# Tuning a minibinder against a DUF1844 domain-containing protein

A tyrosine stands out as the only aromatic residue in a mostly helical site on the target, a DUF1844 domain-containing protein from Phycisphaerae. The binder is a helical miniprotein of 94 residues.

Target sequence: MAENDKEKKIIVDEDWKSQAKKDKDALEAEEKAAQEKQQAQGGESSRPPLPEVDFAGLISMFATQAYLAMGLIAADPNEKPEPDLELGKFNIDMLALLEEKTRGNLDDEEKNLLSGALHQLRMAYVALSKQQGAE

Starting binder: SLLEELRRRFEELAEKYPDDPDVSEMAKSQASQASYLLKKEDDGKLSRRALFNFLFFAYAPAAAFKDSDDPDLAKDIKELRAFLLEMMEAAAAQ

Every structure, and every call on whether binding rises or falls, is a computed prediction that no experiment has checked. All mutations are in the binder, and each mutant is built on and compared with the baseline, the best design so far. At the outset, binder helix 3 supplies most of the interface, with its F56 and A60 against that target tyrosine, Y67.

1. Problem: What do F57I, Y59H and P61L, all in helix 3, do together? Solution: The mutant ranks far lower. In the baseline, F57 lies among target A63, L113, A117, Q120 and L121, Y59 touches target L27, and P61 meets target Q120, M123 and A124. The mutant cannot be placed reliably, which suggests that this largely hydrophobic packing is disrupted, though no single mutation can be blamed.

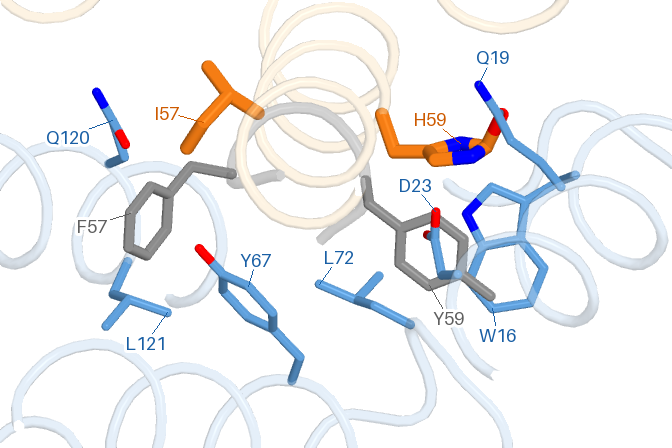
F57I and Y59H, with old side chains in gray, new ones in orange and target residues, including Y67, Q120 and L121, in blue. Here and below, any dashes link polar atoms that lie close in one sampled model; the text goes by what most predictions agree on, which may be fewer bonds.

2. Problem: How does F57N fare alone? Solution: It is predicted to impair binding severely. A small polar amide replaces the ring that rests on target L113, A117 and L121, and no dependable binding mode emerges. The starting design apparently cannot make up for the lost packing.

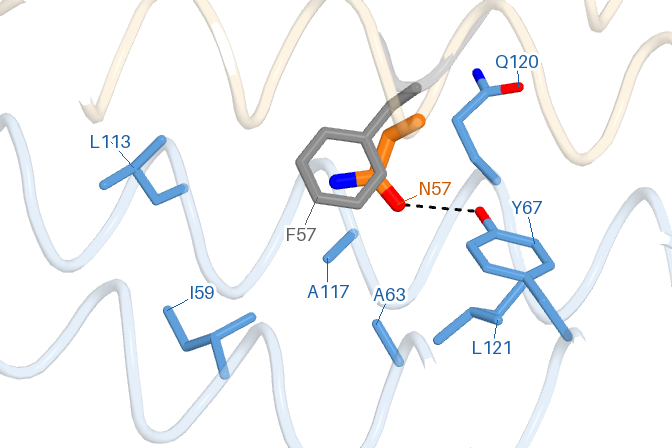
F57N among target A63, Y67, L113, A117 and L121.

3. Problem: What follows from S29F in helix 2? Solution: The predicted effect is strongly negative. The serine only grazes target H119 and M123. A phenyl ring may be too bulky for that gap, but the mutant's placement is too uncertain to tell.

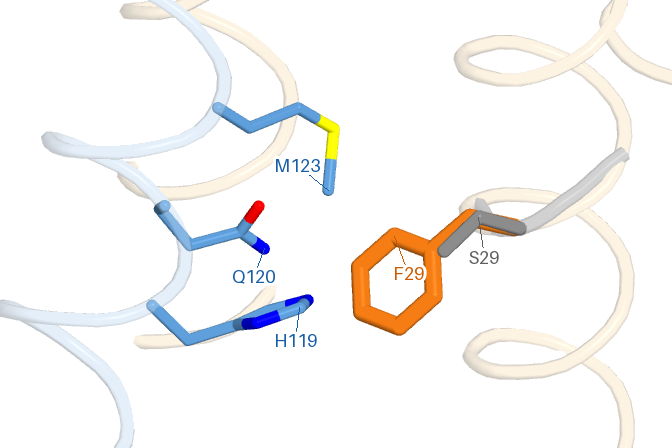
S29F laid onto the baseline pose, beside target H119, Q120 and M123.

4. Problem: What happens when F57N, A64V and A93S are combined? Solution: The modelled interface improves, and this mutant becomes the baseline. The binder shifts, and N57 hydrogen-bonds to target Y67 while still touching target A117. V64 keeps the backbone hydrogen bond to target Q131 and the contact with target A124, and trades target L128 for L72 and A127. Position 93 makes no lasting contact either way. The larger hydrophobic side chain at 64 plausibly supports an arrangement in which asparagine has a polar partner.

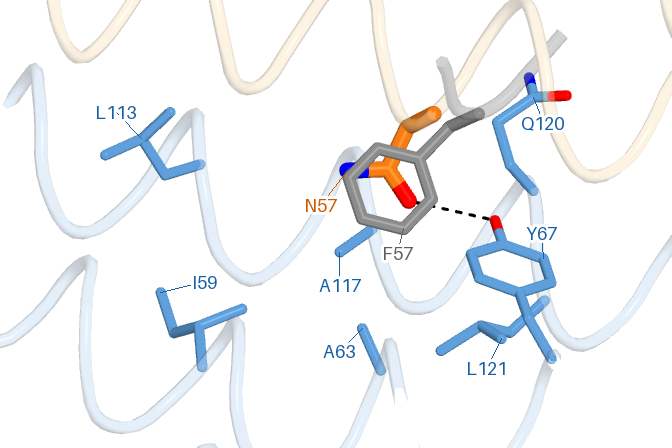
F57N with target Y67, L113, A117 and Q120.

5. Problem: What does the reversal V64A do to this baseline? Solution: The mutant ranks far lower. Valine rests against target L72, A124 and A127, whereas with alanine no trustworthy complex emerges. This isolates valine's contribution: in this background, its extra methyl groups seem necessary to seat the binder.

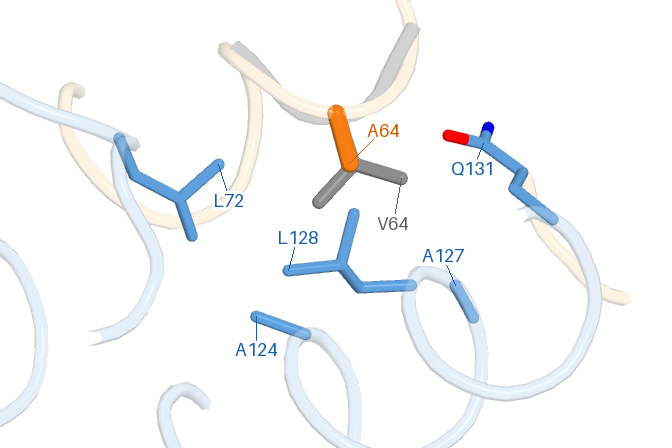
V64A laid onto the baseline pose, near target L72, A124, A127 and Q131.

6. Problem: How does removing a hydroxyl through Y59F play out? Solution: The modelled interface deteriorates sharply. The binder moves, yet neither ring holds a steady contact with the target, so the contacts leave this result unexplained.

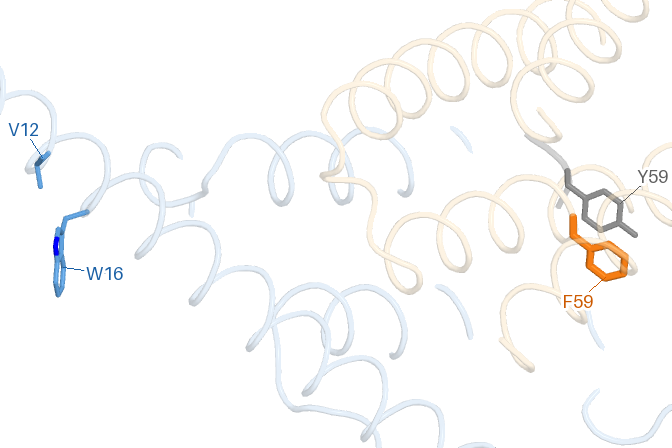
Y59F with target V12 and W16.

7. Problem: Where does P61F rank? Solution: It ranks lower. Proline sits against target Y67, while phenylalanine turns to target M123 and A124. Binder F56 also leaves target Y67, and binder S29 loses its hydrogen bond to target Q120. The large ring probably gains its packing at its neighbours' expense.

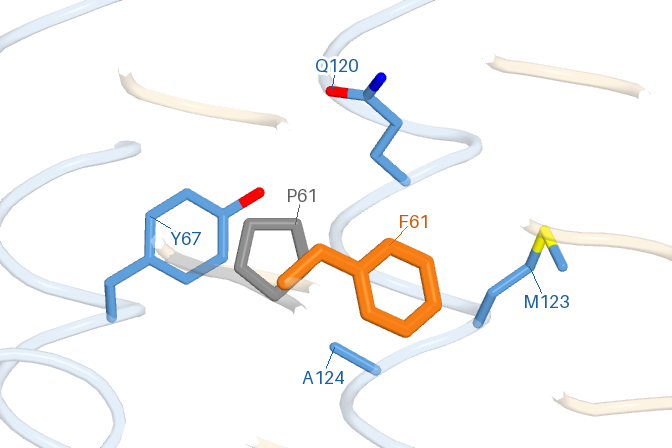
P61F with target Y67, M123 and A124, the old binder laid onto the new pose.

8. Problem: What is the effect of N53M in helix 3? Solution: It is predicted to improve binding and joins the baseline. Asparagine hydrogen-bonds to target S60 and touches target L113. Methionine gives up that bond but spans target A56, I59 and L113, a nonpolar patch that appears to suit a long, flexible, hydrophobic side chain.

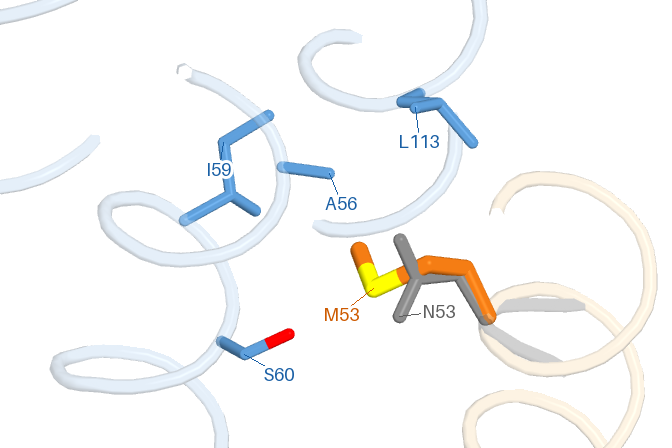
N53M with target A56, I59, S60 and L113, the old binder laid onto the new pose.

9. Problem: What comes of pairing P61G with K66R? Solution: The predicted effect is positive, and both are carried forward. Glycine only brushes target Y67, where proline was packed, and R66 just reaches target G71 and L72, where lysine had no steady partner. Binder N57 gains backbone-mediated hydrogen bonds with target Y67 and Q120, although binder S29 and Q30 stop bonding to that glutamine. Removing the proline ring may let helix 3 settle better, but the mutations are not tested separately.

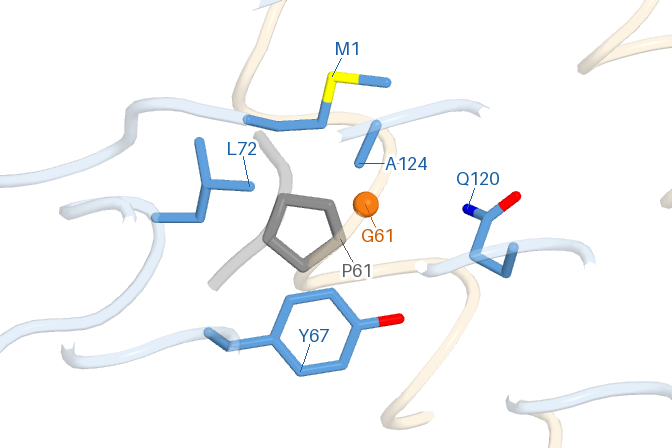
P61G facing target Y67, Q120 and A124.

10. Problem: How do M26F, A60S and G61A perform together? Solution: The modelled interface deteriorates greatly. F26 scarcely reaches target M123, which methionine packed against. S60 stays on target Y67 and A61 now presses on it too, while binder F56 loses its packing there and binder N57 loses a hydrogen bond to it. Crowding around the tyrosine and poorer packing at 26 could both contribute.

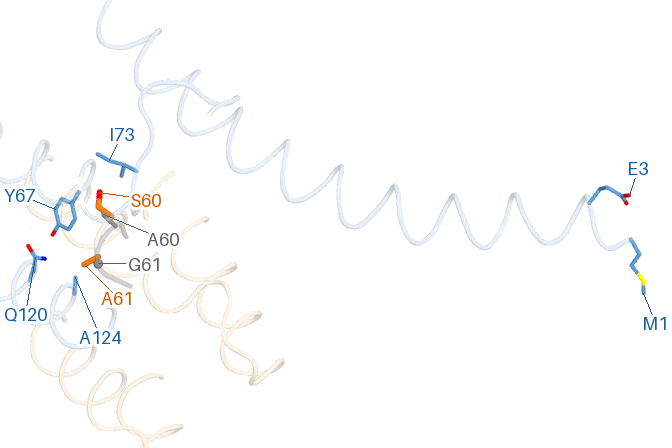
A60S and G61A near target Y67, I73, Q120 and A124.

11. Problem: What do F52E and L85I bring? Solution: The ranking is essentially unchanged, and the baseline stays. Position 52 has no steady partner before or after, and position 85 goes from none to a glancing touch on target A34. Both seem peripheral by this stage.

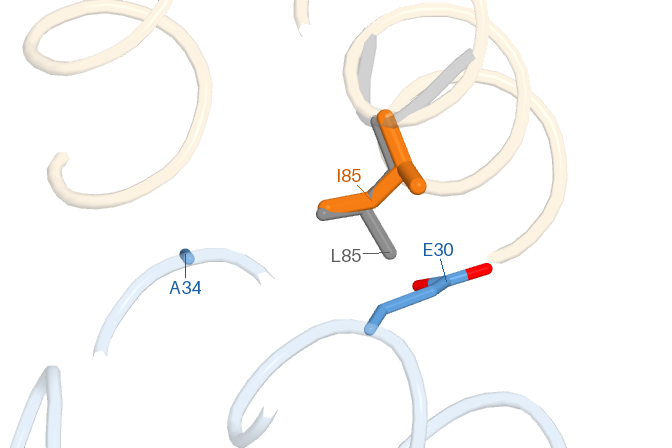
L85I with target E30 and A34, the old binder laid onto the new pose.

12. Problem: How does the design respond to G61E with V64I? Solution: The pair is predicted to impair binding heavily. E61 leans on target Q120, and I64 keeps most of valine's contacts, exchanging target L128 for A124. Binder D22 and M26 lose their packing against target A127, K130 and M123. Added bulk or charge may be displacing helix 2.

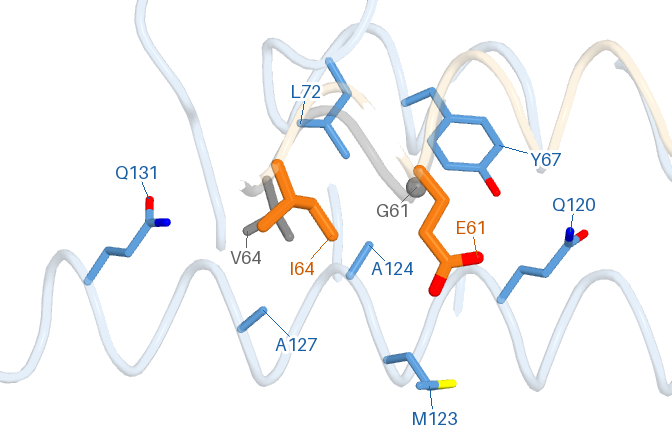
V64I and G61E with target Y67, L72, Q120 and A127.

13. Problem: What results from S47H, F56Y and N57Y? Solution: This mutant ranks lower. In the loop, H47 loses serine's hydrogen bond to target E109. Y56 keeps target I73 but leaves target Y67 for D23 and L27. Y57 packs against target A63 and Y67 and bonds to target T64, giving up asparagine's bonds to target Y67 and Q120. The new contacts apparently do not repay the polar ones lost.

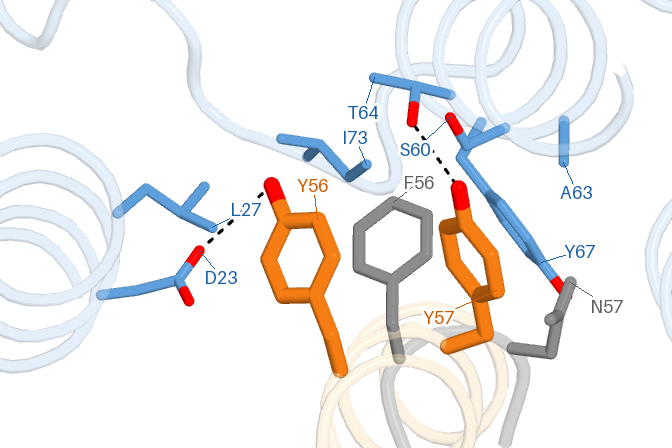
N57Y and F56Y among target D23, L27, T64, Y67 and I73.

14. Problem: Which way do Y36R, R49K and N57F move the design? Solution: The predicted effect is negative. R36 still touches target N112, and K49 keeps the salt bridge to target D54 but lets go of target A56. F57 lies against target S60, A63 and Y67 without asparagine's hydrogen bonds. Their loss is one plausible cost, alongside contacts that helix 2 loses with target H119 and M123.

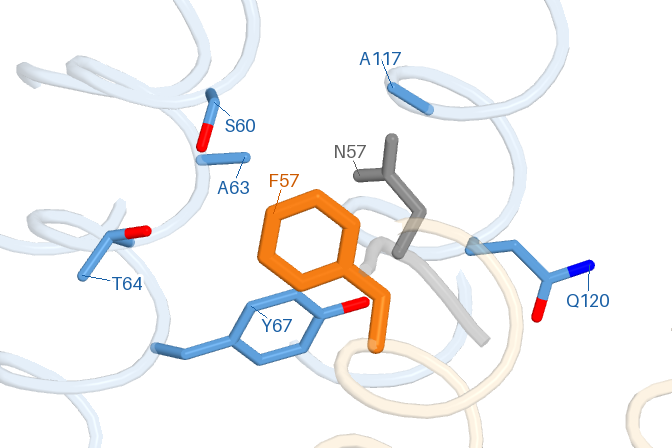
N57F beside target S60, A63, Y67 and Q120.

15. Problem: What do A63V and E89L change? Solution: The modelled interface deteriorates. Binder position 63 touches target L72 with either side chain, and position 89 has no stable contact in either form. Binder N57 loses its backbone-mediated bonds to target Y67 and Q120, perhaps because the branched valine nudges helix 3, though E89L cannot be ruled out.

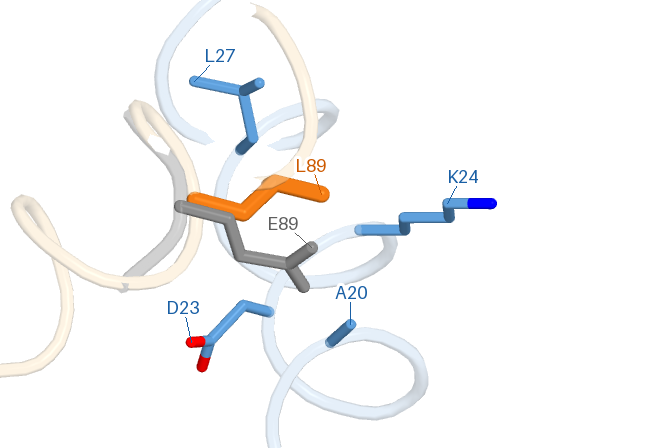
E89L with target A20, D23, K24 and L27, the old binder laid onto the new pose.

16. Problem: What does G61I do on its own? Solution: It is predicted to impair binding. Isoleucine packs against target Y67 and Q120, which glycine merely skims. However, binder N57 loses its backbone-mediated bond to that tyrosine, binder M26 leaves target M123, and binder S29 stops bonding to target H119. A bulky side chain here seems to act as a wedge.

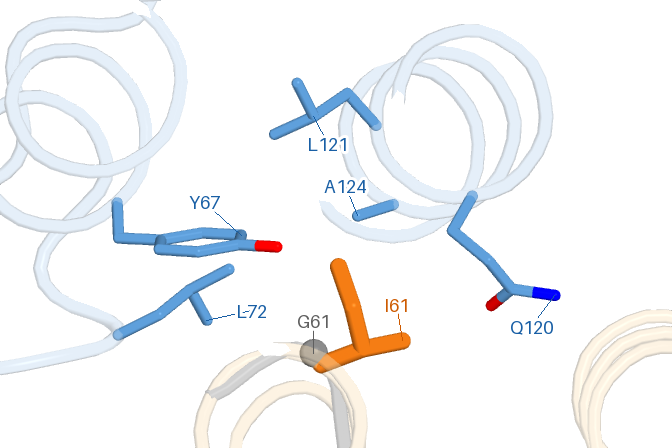
G61I with target Y67, Q120 and A124, the old binder laid onto the new pose.

17. Problem: How does V64A fare in the present baseline? Solution: It ranks about the same, and valine is retained. Alanine keeps target L72, L128 and the backbone bond to target Q131, and swaps target A127 for A124. The contrast with mutant 5 suggests that M53, G61 and R66, taken together, make the interface less dependent on valine.

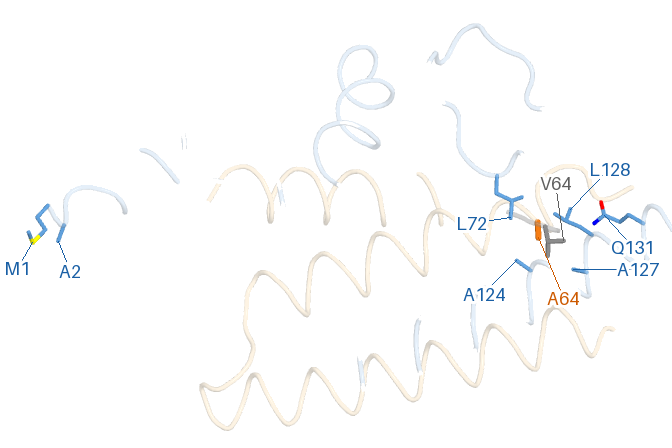
V64A with target L72, A124, A127, L128 and Q131.

The best design overall is mutant 9, which carries N53M, F57N, P61G, A64V, K66R and A93S. It ranks far higher than the start, and its interface is modelled with confidence.

Final binder: SLLEELRRRFEELAEKYPDDPDVSEMAKSQASQASYLLKKEDDGKLSRRALFMFLFNAYAGAAVFRDSDDPDLAKDIKELRAFLLEMMEAAASQ

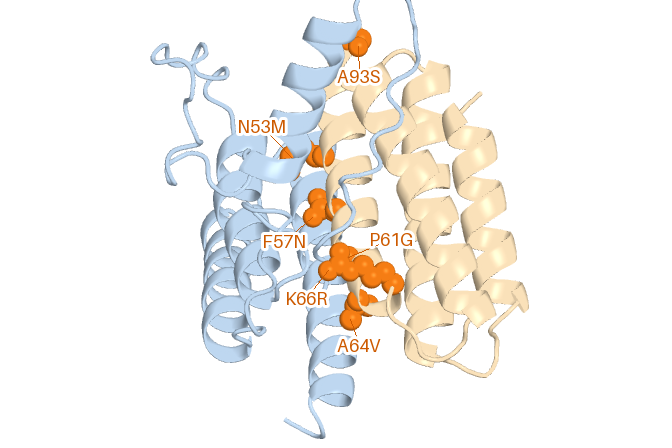
The final complex, with the target in pale blue, the binder in pale orange and side chains that differ from the start as orange spheres.

The predictions favor a binder whose helix 3 fits closely around target Y67 and has hydrophobic contacts on either side. Binder position 53 prefers methionine to asparagine against target A56, I59 and L113. Position 64 suits a compact nonpolar residue near target L72, with valine the safer choice across backgrounds. Between them, binder F56 and A60 rest on the tyrosine, position 61 does best as glycine, and position 57 is well served by a hydrogen-bonding asparagine, provided the surrounding packing supports it. Around this core, the model places binder M26 on target M123, with salt bridges from binder D22 to target K130 and from binder R49 to target D54.

The predictions disfavor bulk at binder position 61, as well as combinations that exchange the hydrogen bonds of N57 for aromatic packing. Phenylalanine at 29 or 59 also fares poorly where tried. Because a side chain can gain contacts while its neighbours lose theirs, each mutation is best judged across the whole modelled interface and in the background that will carry it.